# Reading the interface of a TssJ minibinder

Target, the type VI secretion system lipoprotein TssJ from an unclassified Variovorax: MTTVAVSLTAGPDANPDARGRASPLTVRVYALKSPGPFEGADFFSLFEKDQATLGAELVQREEVLLRPGESKKLDFNLPPDAKAIGVMAAFRDLDRARWREVRPVTTGKAQSLDVLLGARQMRIDAK

Starting minibinder, 68 residues: LEILKELNLELLIVFREGRMYQFDSGEMDEAIEFLENIDDDEPVIVFIVKGGKSHKIPFKLLKSYRNR

Folding the sequences together gives this model.
């Protein structure tokens, strides 16, 4: 069993609209056997049909909505063949955004990931 | 499309012509106008977000619901 605590925080400037106003952001967190299908998918295929797109690699799926300045925590208890956490976010300014990131997980070890969501990017800090 | 106002949505997300559009809870009039200008046969993908979860809704079904 592998435990992963994922903390998701949207900055005060997250996901701005055309007028520069921060807006709510849909975020999905995937536990994966391997990152390949997640990293290889285009945004629209993944968002519309994530289960079909990820196929057998998908172990667990969580989805949240984050408002600017909001934090949420997700706890995963995963089987040993889960090897990665993939995070995607539906940024309005998709063509300019870093909307996807992946981090490996160590089987059988408790771990934490801090996901920081800004205007057009995400960053995952492992600890 | 007036149903969108009754659903208390957190967001509406639309995929059209390879682009993504988002309408927040206070922007449902804009969303209705945007969707009204799309042919029923256009291959548009629509998601409603409620309870923090996105749900895909068939566009034709959504448009047909505007009748009173």
């Amino acid at each position: 069993m592998t435990t992963v605590a994922v903390s998701l925080t949207a900055g005060p400037d997250a996901n701005p609209d055309a007028r520069g106003r921060a807006s709510p952001l849909t975020v999905r967190v995937y536990a994966l056997k391997s990152p390949g299908p997640f990293e290889g998918a285009d945004f629209f295929s993944l968002f519309e049909k994530d289960q079909a797109t990820l196929g057998a690699e998908l172990v667990q799926r969580e989805e949240v909505l984050l408002r600017p300045g909001e934090s949420k925590k997700l706890d995963f208890n995963l089987p040993p063949d889960a090897k990665a956490i993939g995070v995607m976010a539906a940024f309005r300014d998709l063509d300019r955004a870093r909307w996807r990131e992946v981090r490996p997980v160590t089987t059988g070890k408790a771990q934490s990931l801090d996901v920081l969501l800004g205007a057009r990017q995400m960053r995952i800090d492992a600890k | 499309l007036e149903i969108l106002k009754e659903l208390n949505l957190e967001l509406l997300i639309v995929f059209r012509e390879g682009r993504m559009y988002q309408f927040d809870s206070g922007e449902m009039d804009e969303a209705i106008e945007f969707l009204e200008n799309i042919d029923d046969d256009e291959p548009v993908i629509v998601f409603i977000v409620k309870g923090g979860k996105s749900h895909k809704i068939p566009f034709k079904l959504l448009k047909s619901y505007r009748n009173r």

The site combines a hydrophobic patch (target Phe43, Phe44 and Phe47), a strand (target Glu63 to Leu65) and loops bearing target Pro24 and Arg92. The binder meets it mainly through four strands. Every structure and binding effect described here is a computational prediction, not a measurement.

Each round mutates the running best, initially the starting design. Residues belong to the binder unless labelled as the target's.

## The binder's strands and neighboring loops

Problem 1. Would I regret ordering glutamate 27 to tyrosine, isoleucine 45 to tryptophan and glycine 52 to isoleucine?

Solution. Probably; predicted binding gets far worse. Loop residue 27 trades its salt bridge with target Arg92 for a hydrogen bond to target Arg21. Trp45 still rests against target Glu48, but its bulk may shift the fit, since Leu11 loses its contacts.

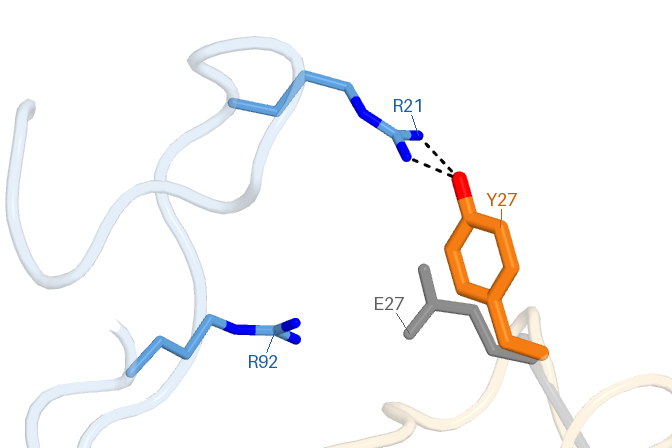
Glutamate 27 to tyrosine beside target Arg21 and Arg92, with the old side chain gray, the new orange and target residues blue. Dashes in these pictures mark polar contacts in a single prediction; some don't hold up in repeat predictions, and the text doesn't count them.

Problem 2. Determine whether binding rises after arginine 19 to tyrosine and phenylalanine 47 to leucine.

Solution. No, it is predicted to fall sharply. On strand 3, Leu47 keeps target Phe47 but loses target Glu48, and Glu27's salt bridge disappears. Arg19 has little contact to lose, so the missing aromatic ring is the likelier cause.

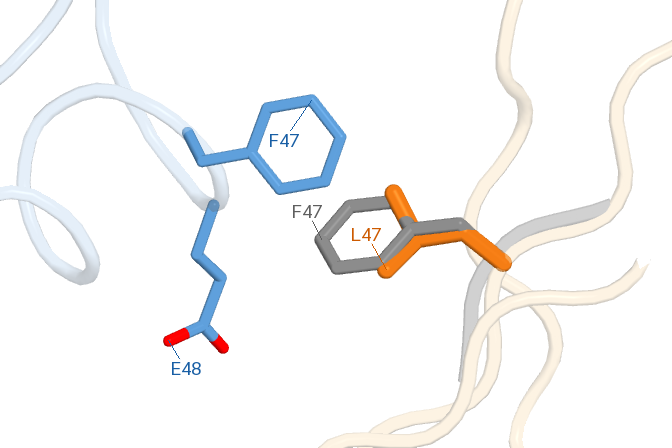
Phenylalanine 47 to leucine, with target Phe47 and Glu48.

Problem 3. Is binding preserved with glutamate 10 to tryptophan, phenylalanine 15 to methionine and aspartate 24 to tyrosine?

Solution. No, modelled binding is greatly reduced. Positions 10 and 24 surrender salt bridges to target Arg67 and Arg92, respectively, and Met15 misses target Phe43. Tyr24's hydrogen bonds to target Ser23 and Arg92 apparently cannot compensate.

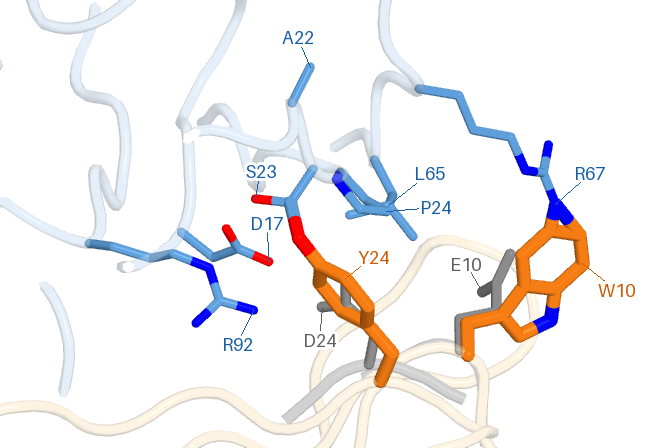
Aspartate 24 to tyrosine and glutamate 10 to tryptophan, with target Ser23, Leu65, Arg67 and Arg92.

Problem 4. Evaluate glutamine 22 to arginine plus phenylalanine 47 to leucine against the running best.

Solution. The variant is predicted to underperform badly. It cannot be placed reliably, so its contacts are unknown. Gln22, on strand 2, lies against target Arg92, where another positive charge might be repelled.

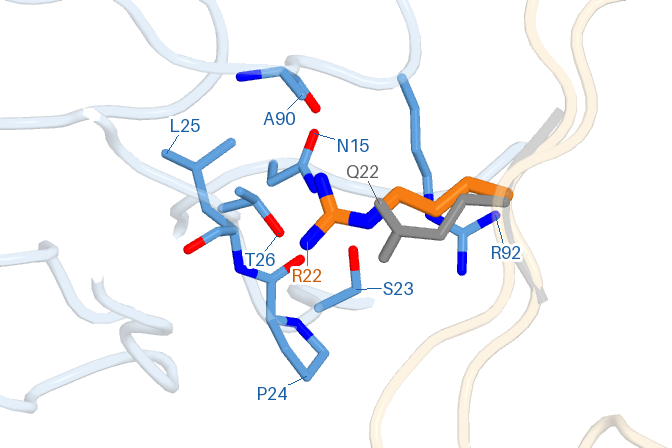
Glutamine 22 to arginine, overlaid on the earlier design's pose, with target Pro24, Ala90 and Arg92.

Problem 5. Do phenylalanine 15 to histidine and glutamine 22 to histidine leave binding intact?

Solution. No, they severely impair predicted binding, and the bound arrangement is uncertain. Phe15 normally sits among target Phe43, Phe44 and Phe47, which may suit polar histidine poorly.

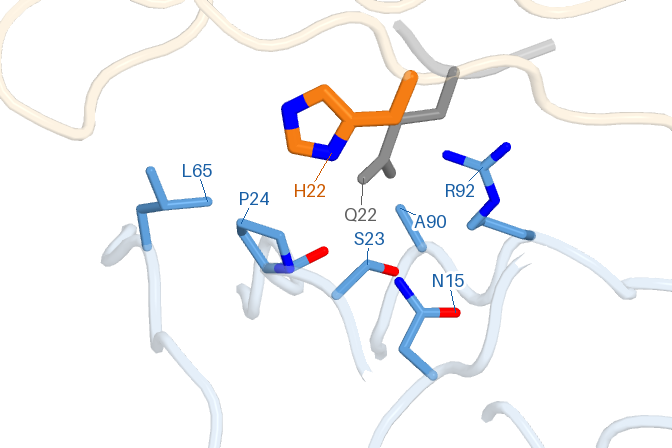
Glutamine 22 to histidine, with target Pro24, Ala90 and Arg92.

Problem 6. Do glutamate 10 to leucine, glutamate 27 to aspartate and valine 49 to asparagine push affinity up or down?

Solution. Neither, the prediction suggests. Leu10 still meets target Leu65, and Asn49 only grazes the surface. The salt bridges from positions 10 and 27 to target Arg67 and Arg92 vanish, so neither seems essential.

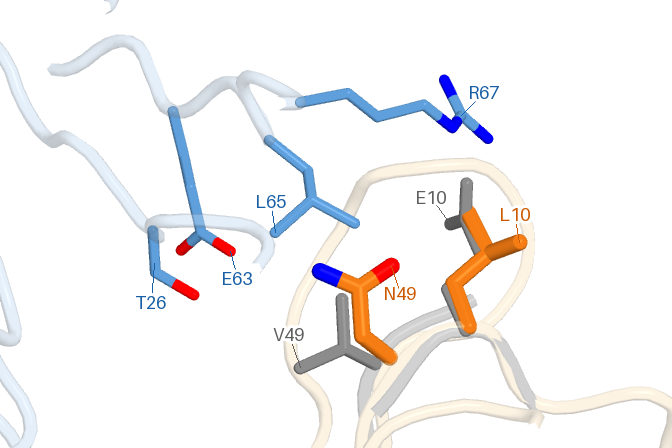
Glutamate 10 to leucine and valine 49 to asparagine, with target Thr26, Glu63, Leu65 and Arg67.

Problem 7. Would I regret ordering phenylalanine 15 to methionine, arginine 19 to lysine and methionine 20 to isoleucine?

Solution. Not really; expected binding is about unchanged. Met15 loses target Phe43, but Ile20 covers that ring and reaches target Leu94, perhaps keeping the patch buried. Lys19 remains peripheral.

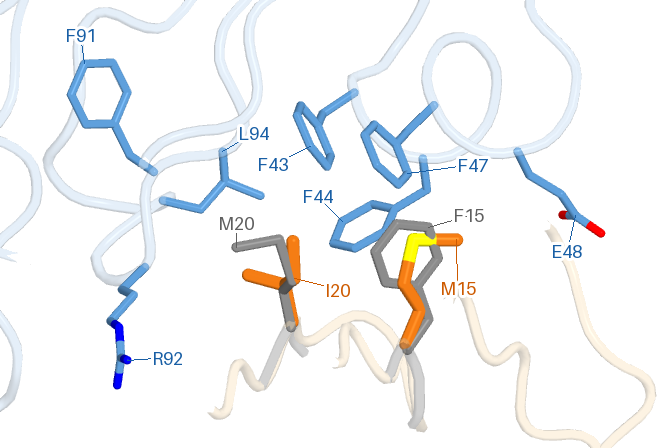
Methionine 20 to isoleucine and phenylalanine 15 to methionine, with target Phe43, Phe44, Phe47 and Leu94.

Problem 8. Determine whether binding rises after leucine 11 to tryptophan, phenylalanine 15 to methionine and aspartate 24 to serine.

Solution. No, computed binding falls. Trp11 leaves target Leu65 for target Ser23 and Arg92, while Ser24 loses the bridge to that arginine. Because round 7 tolerates Met15, these changes are the stronger suspects.

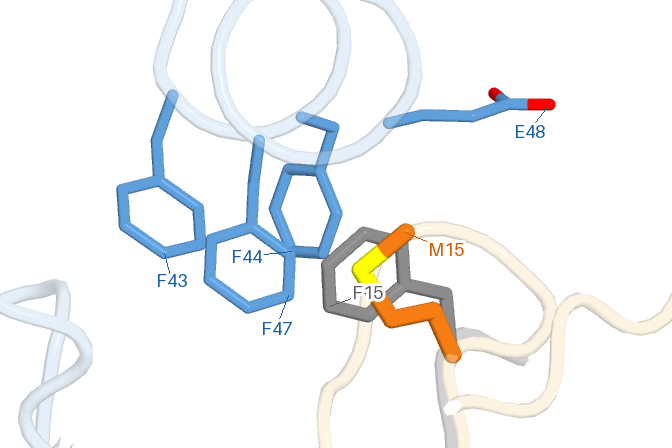
Phenylalanine 15 to methionine, with target Phe43, Phe44, Phe47 and Glu48.

Problem 9. Is binding preserved with glutamate 10 to tyrosine, phenylalanine 15 to valine and lysine 53 to arginine?

Solution. No, a large reduction is predicted. Tyr10 cannot form a salt bridge, and short Val15 reaches only target Phe44. Arg53 loses the hydrogen bond to target Glu63's backbone and approaches target Arg61, possibly adding repulsion.

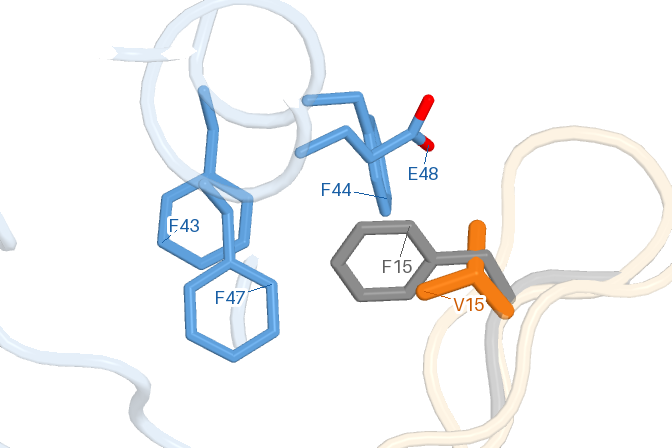
Phenylalanine 15 to valine, with target Phe43, Phe44 and Phe47.

## Strand 2 and the interface rim

Problem 10. Evaluate methionine 20 to isoleucine plus glutamine 22 to isoleucine against the running best.

Solution. The pair is predicted to outperform it and is carried forward. Ile20 keeps target Phe43 and exchanges target Ala90 and Arg92 for target Leu94. Ile22 gives up a hydrogen bond to target Pro24 but nestles against target Ala90 and Arg92, retaining its backbone bond to the latter. Branched hydrophobic residues favor strands and may fit this surface well, though neither mutation is tested alone.

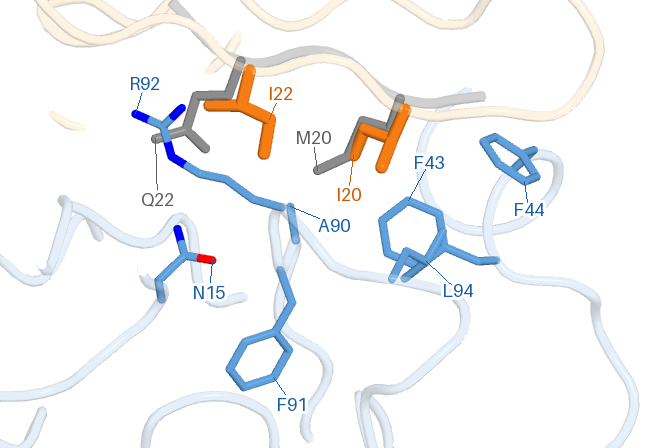
Methionine 20 to isoleucine and glutamine 22 to isoleucine, with target Phe43, Ala90, Arg92 and Leu94.

Problem 11. Do glycine 26 to glutamate and arginine 66 to isoleucine leave binding intact?

Solution. Yes, modelled binding is essentially untouched, and neither is kept. Loop residue Glu26 gains a salt bridge to target Arg21, perhaps too exposed to water to matter. Helix position 66 makes no lasting contact either way.

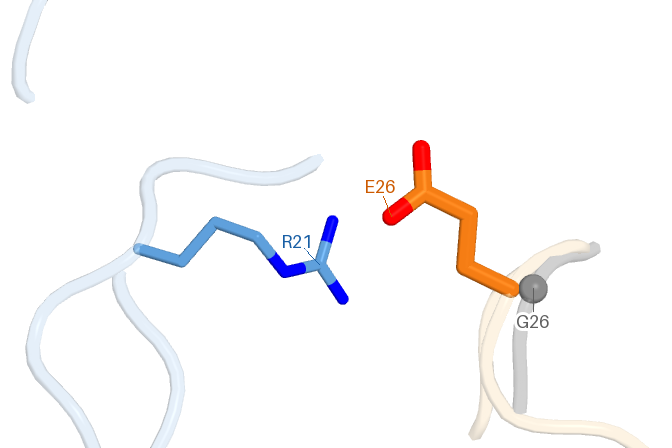
Glycine 26 to glutamate, with target Arg21.

Problem 12. Do isoleucine 20 to proline and glycine 52 to asparagine push affinity up or down?

Solution. Down, by prediction. Pro20 loses target Phe43 and, lacking a backbone NH, may disturb strand 2. Asn52's new hydrogen bonds to target Leu65 and Lys72 seem insufficient to offset this.

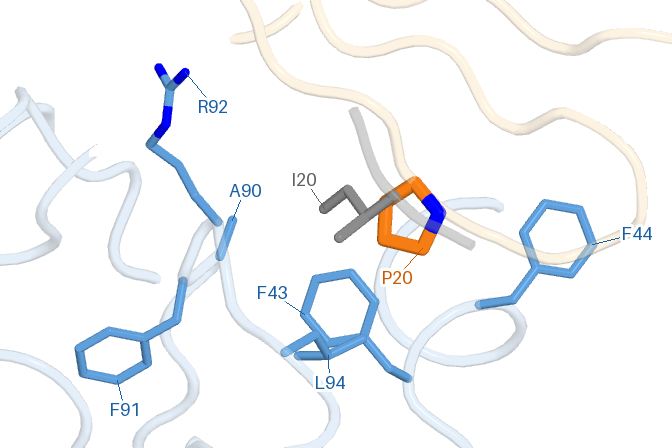
Isoleucine 20 to proline, with target Phe43 and Leu94.

Problem 13. Would I regret ordering leucine 11 to glutamine and arginine 19 to lysine?

Solution. Not really; predicted binding is similar, so the running best stands. On strand 1, Gln11 keeps target Leu65 and replaces nonpolar contact with target Pro24 by hydrogen bonds to its backbone and to target Thr26, plausibly an even trade. Lys19 only brushes the target.

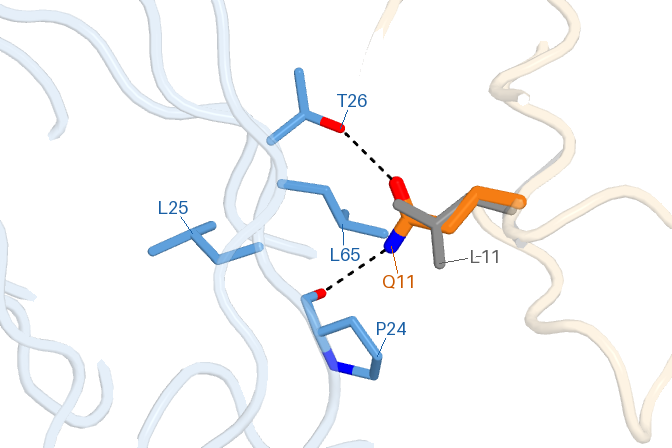
Leucine 11 to glutamine, with target Pro24, Thr26 and Leu65.

Problem 14. Determine whether binding rises after asparagine 8 to glycine, serine 25 to threonine and lysine 50 to isoleucine.

Solution. Yes, computed binding rises, and all three join the running best. Loop positions 8 and 25 and strand position 50 make no persistent target contact before or after, so the contacts do not explain the gain.

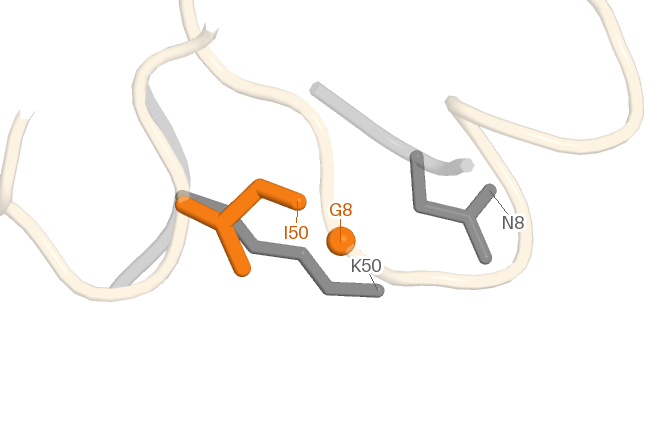
Asparagine 8 to glycine and lysine 50 to isoleucine, with no target residue near enough to draw.

## Around target Phe47, Glu48 and Glu63

Problem 15. Is binding preserved with arginine 19 to tyrosine and isoleucine 45 to lysine?

Solution. No, predicted binding is reduced. In the running best, Arg19 now pairs with target Asp95, and tyrosine removes that bridge. Lys45 adds one to target Glu48, but partly burying its charge may be costly.

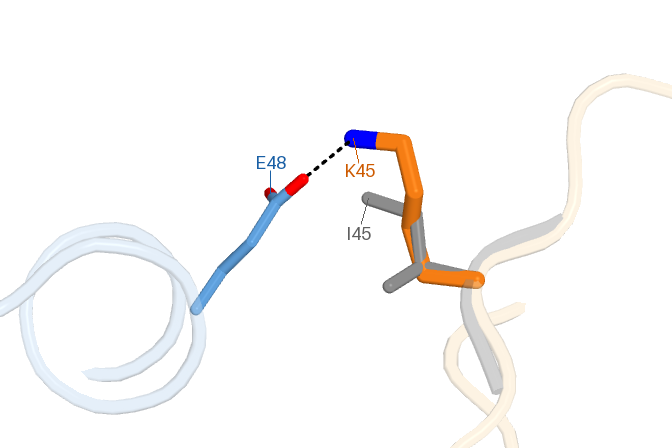
Isoleucine 45 to lysine, with target Glu48.

Problem 16. Evaluate glutamate 10 to aspartate plus serine 54 to threonine against the running best.

Solution. The variant is expected to underperform. Asp10 retains glutamate's contacts. On strand 4, Thr54 still bonds to target Glu63 and now touches target Phe47, but loses serine's hydrogen bond to target Arg28, a plausible cause.

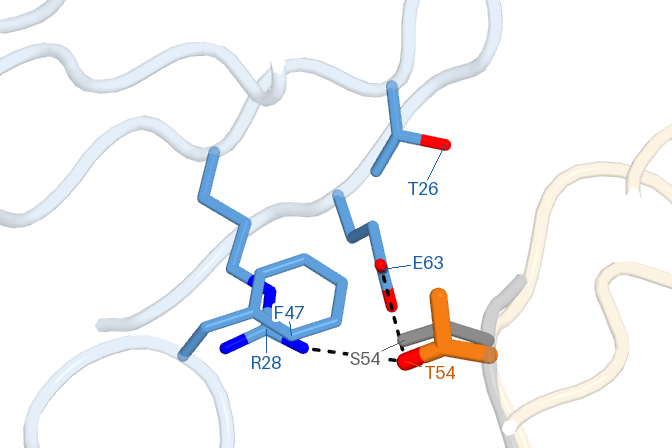
Serine 54 to threonine, with target Arg28, Phe47 and Glu63.

Problem 17. Do phenylalanine 15 to leucine and phenylalanine 47 to lysine leave binding intact?

Solution. No, they greatly impair modelled binding. Leu15 misses target Phe43, and Lys56 loses its bridge to target Glu48. Lys47 replaces an aromatic ring with a positive charge near target Arg28, probably an unfavorable pairing.

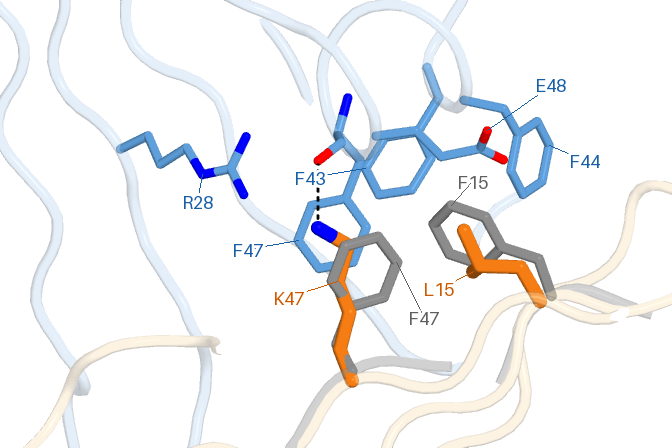
Phenylalanine 15 to leucine and phenylalanine 47 to lysine, with target Arg28, Phe43, Phe47 and Glu48.

Problem 18. Do isoleucine 20 to methionine, isoleucine 22 to glutamine and phenylalanine 47 to tyrosine push affinity up or down?

Solution. Neither, it seems from the prediction, and none is kept. Met20 adds contact with target Phe44 and Ala90, and Gln22 bonds to the latter's backbone. Tyr47 loses target Glu48 but stays against target Phe47, suggesting that the ring pairing matters more. Round 10's isoleucines appear dispensable in this setting.

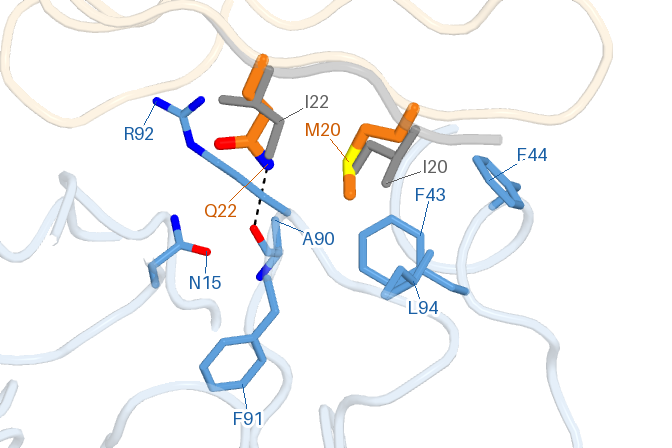
Isoleucine 20 to methionine and isoleucine 22 to glutamine, with target Phe43, Ala90, Arg92 and Leu94.

## The whole interface

The overall best combines rounds 10 and 14. Its interface is confidently modelled, and it is predicted to bind better than the start.

Final sequence: LEILKELGLELLIVFREGRIYIFDTGEMDEAIEFLENIDDDEPVIVFIVIGGKSHKIPFKLLKSYRNR

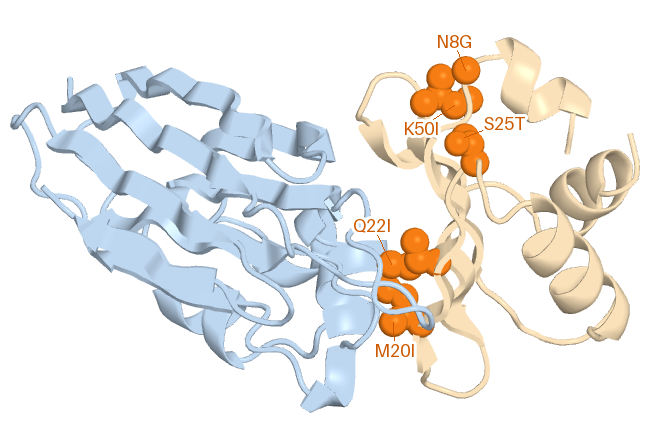
The final complex, with the target pale blue, the binder pale orange and side chains that differ from the start as orange spheres.

The predictions favor covering the target's phenylalanine patch with Ile13, a large hydrophobic residue at 15, isoleucine or methionine at 20, and an aromatic ring at 47. Beside target Arg92, they favor isoleucine or glutamine at 22 and aspartate at 24. They also favor keeping Lys53 and Ser54 against target Glu63, and Ile45 and Lys56 against target Glu48. Positions 10, 11 and 27 tolerate some change.

Since mutations come in groups, the warnings are inferences: avoid positive charges near target arginines, proline at 20, valine or histidine at 15, nonaromatic residues at 47, and tryptophan or lysine at 45.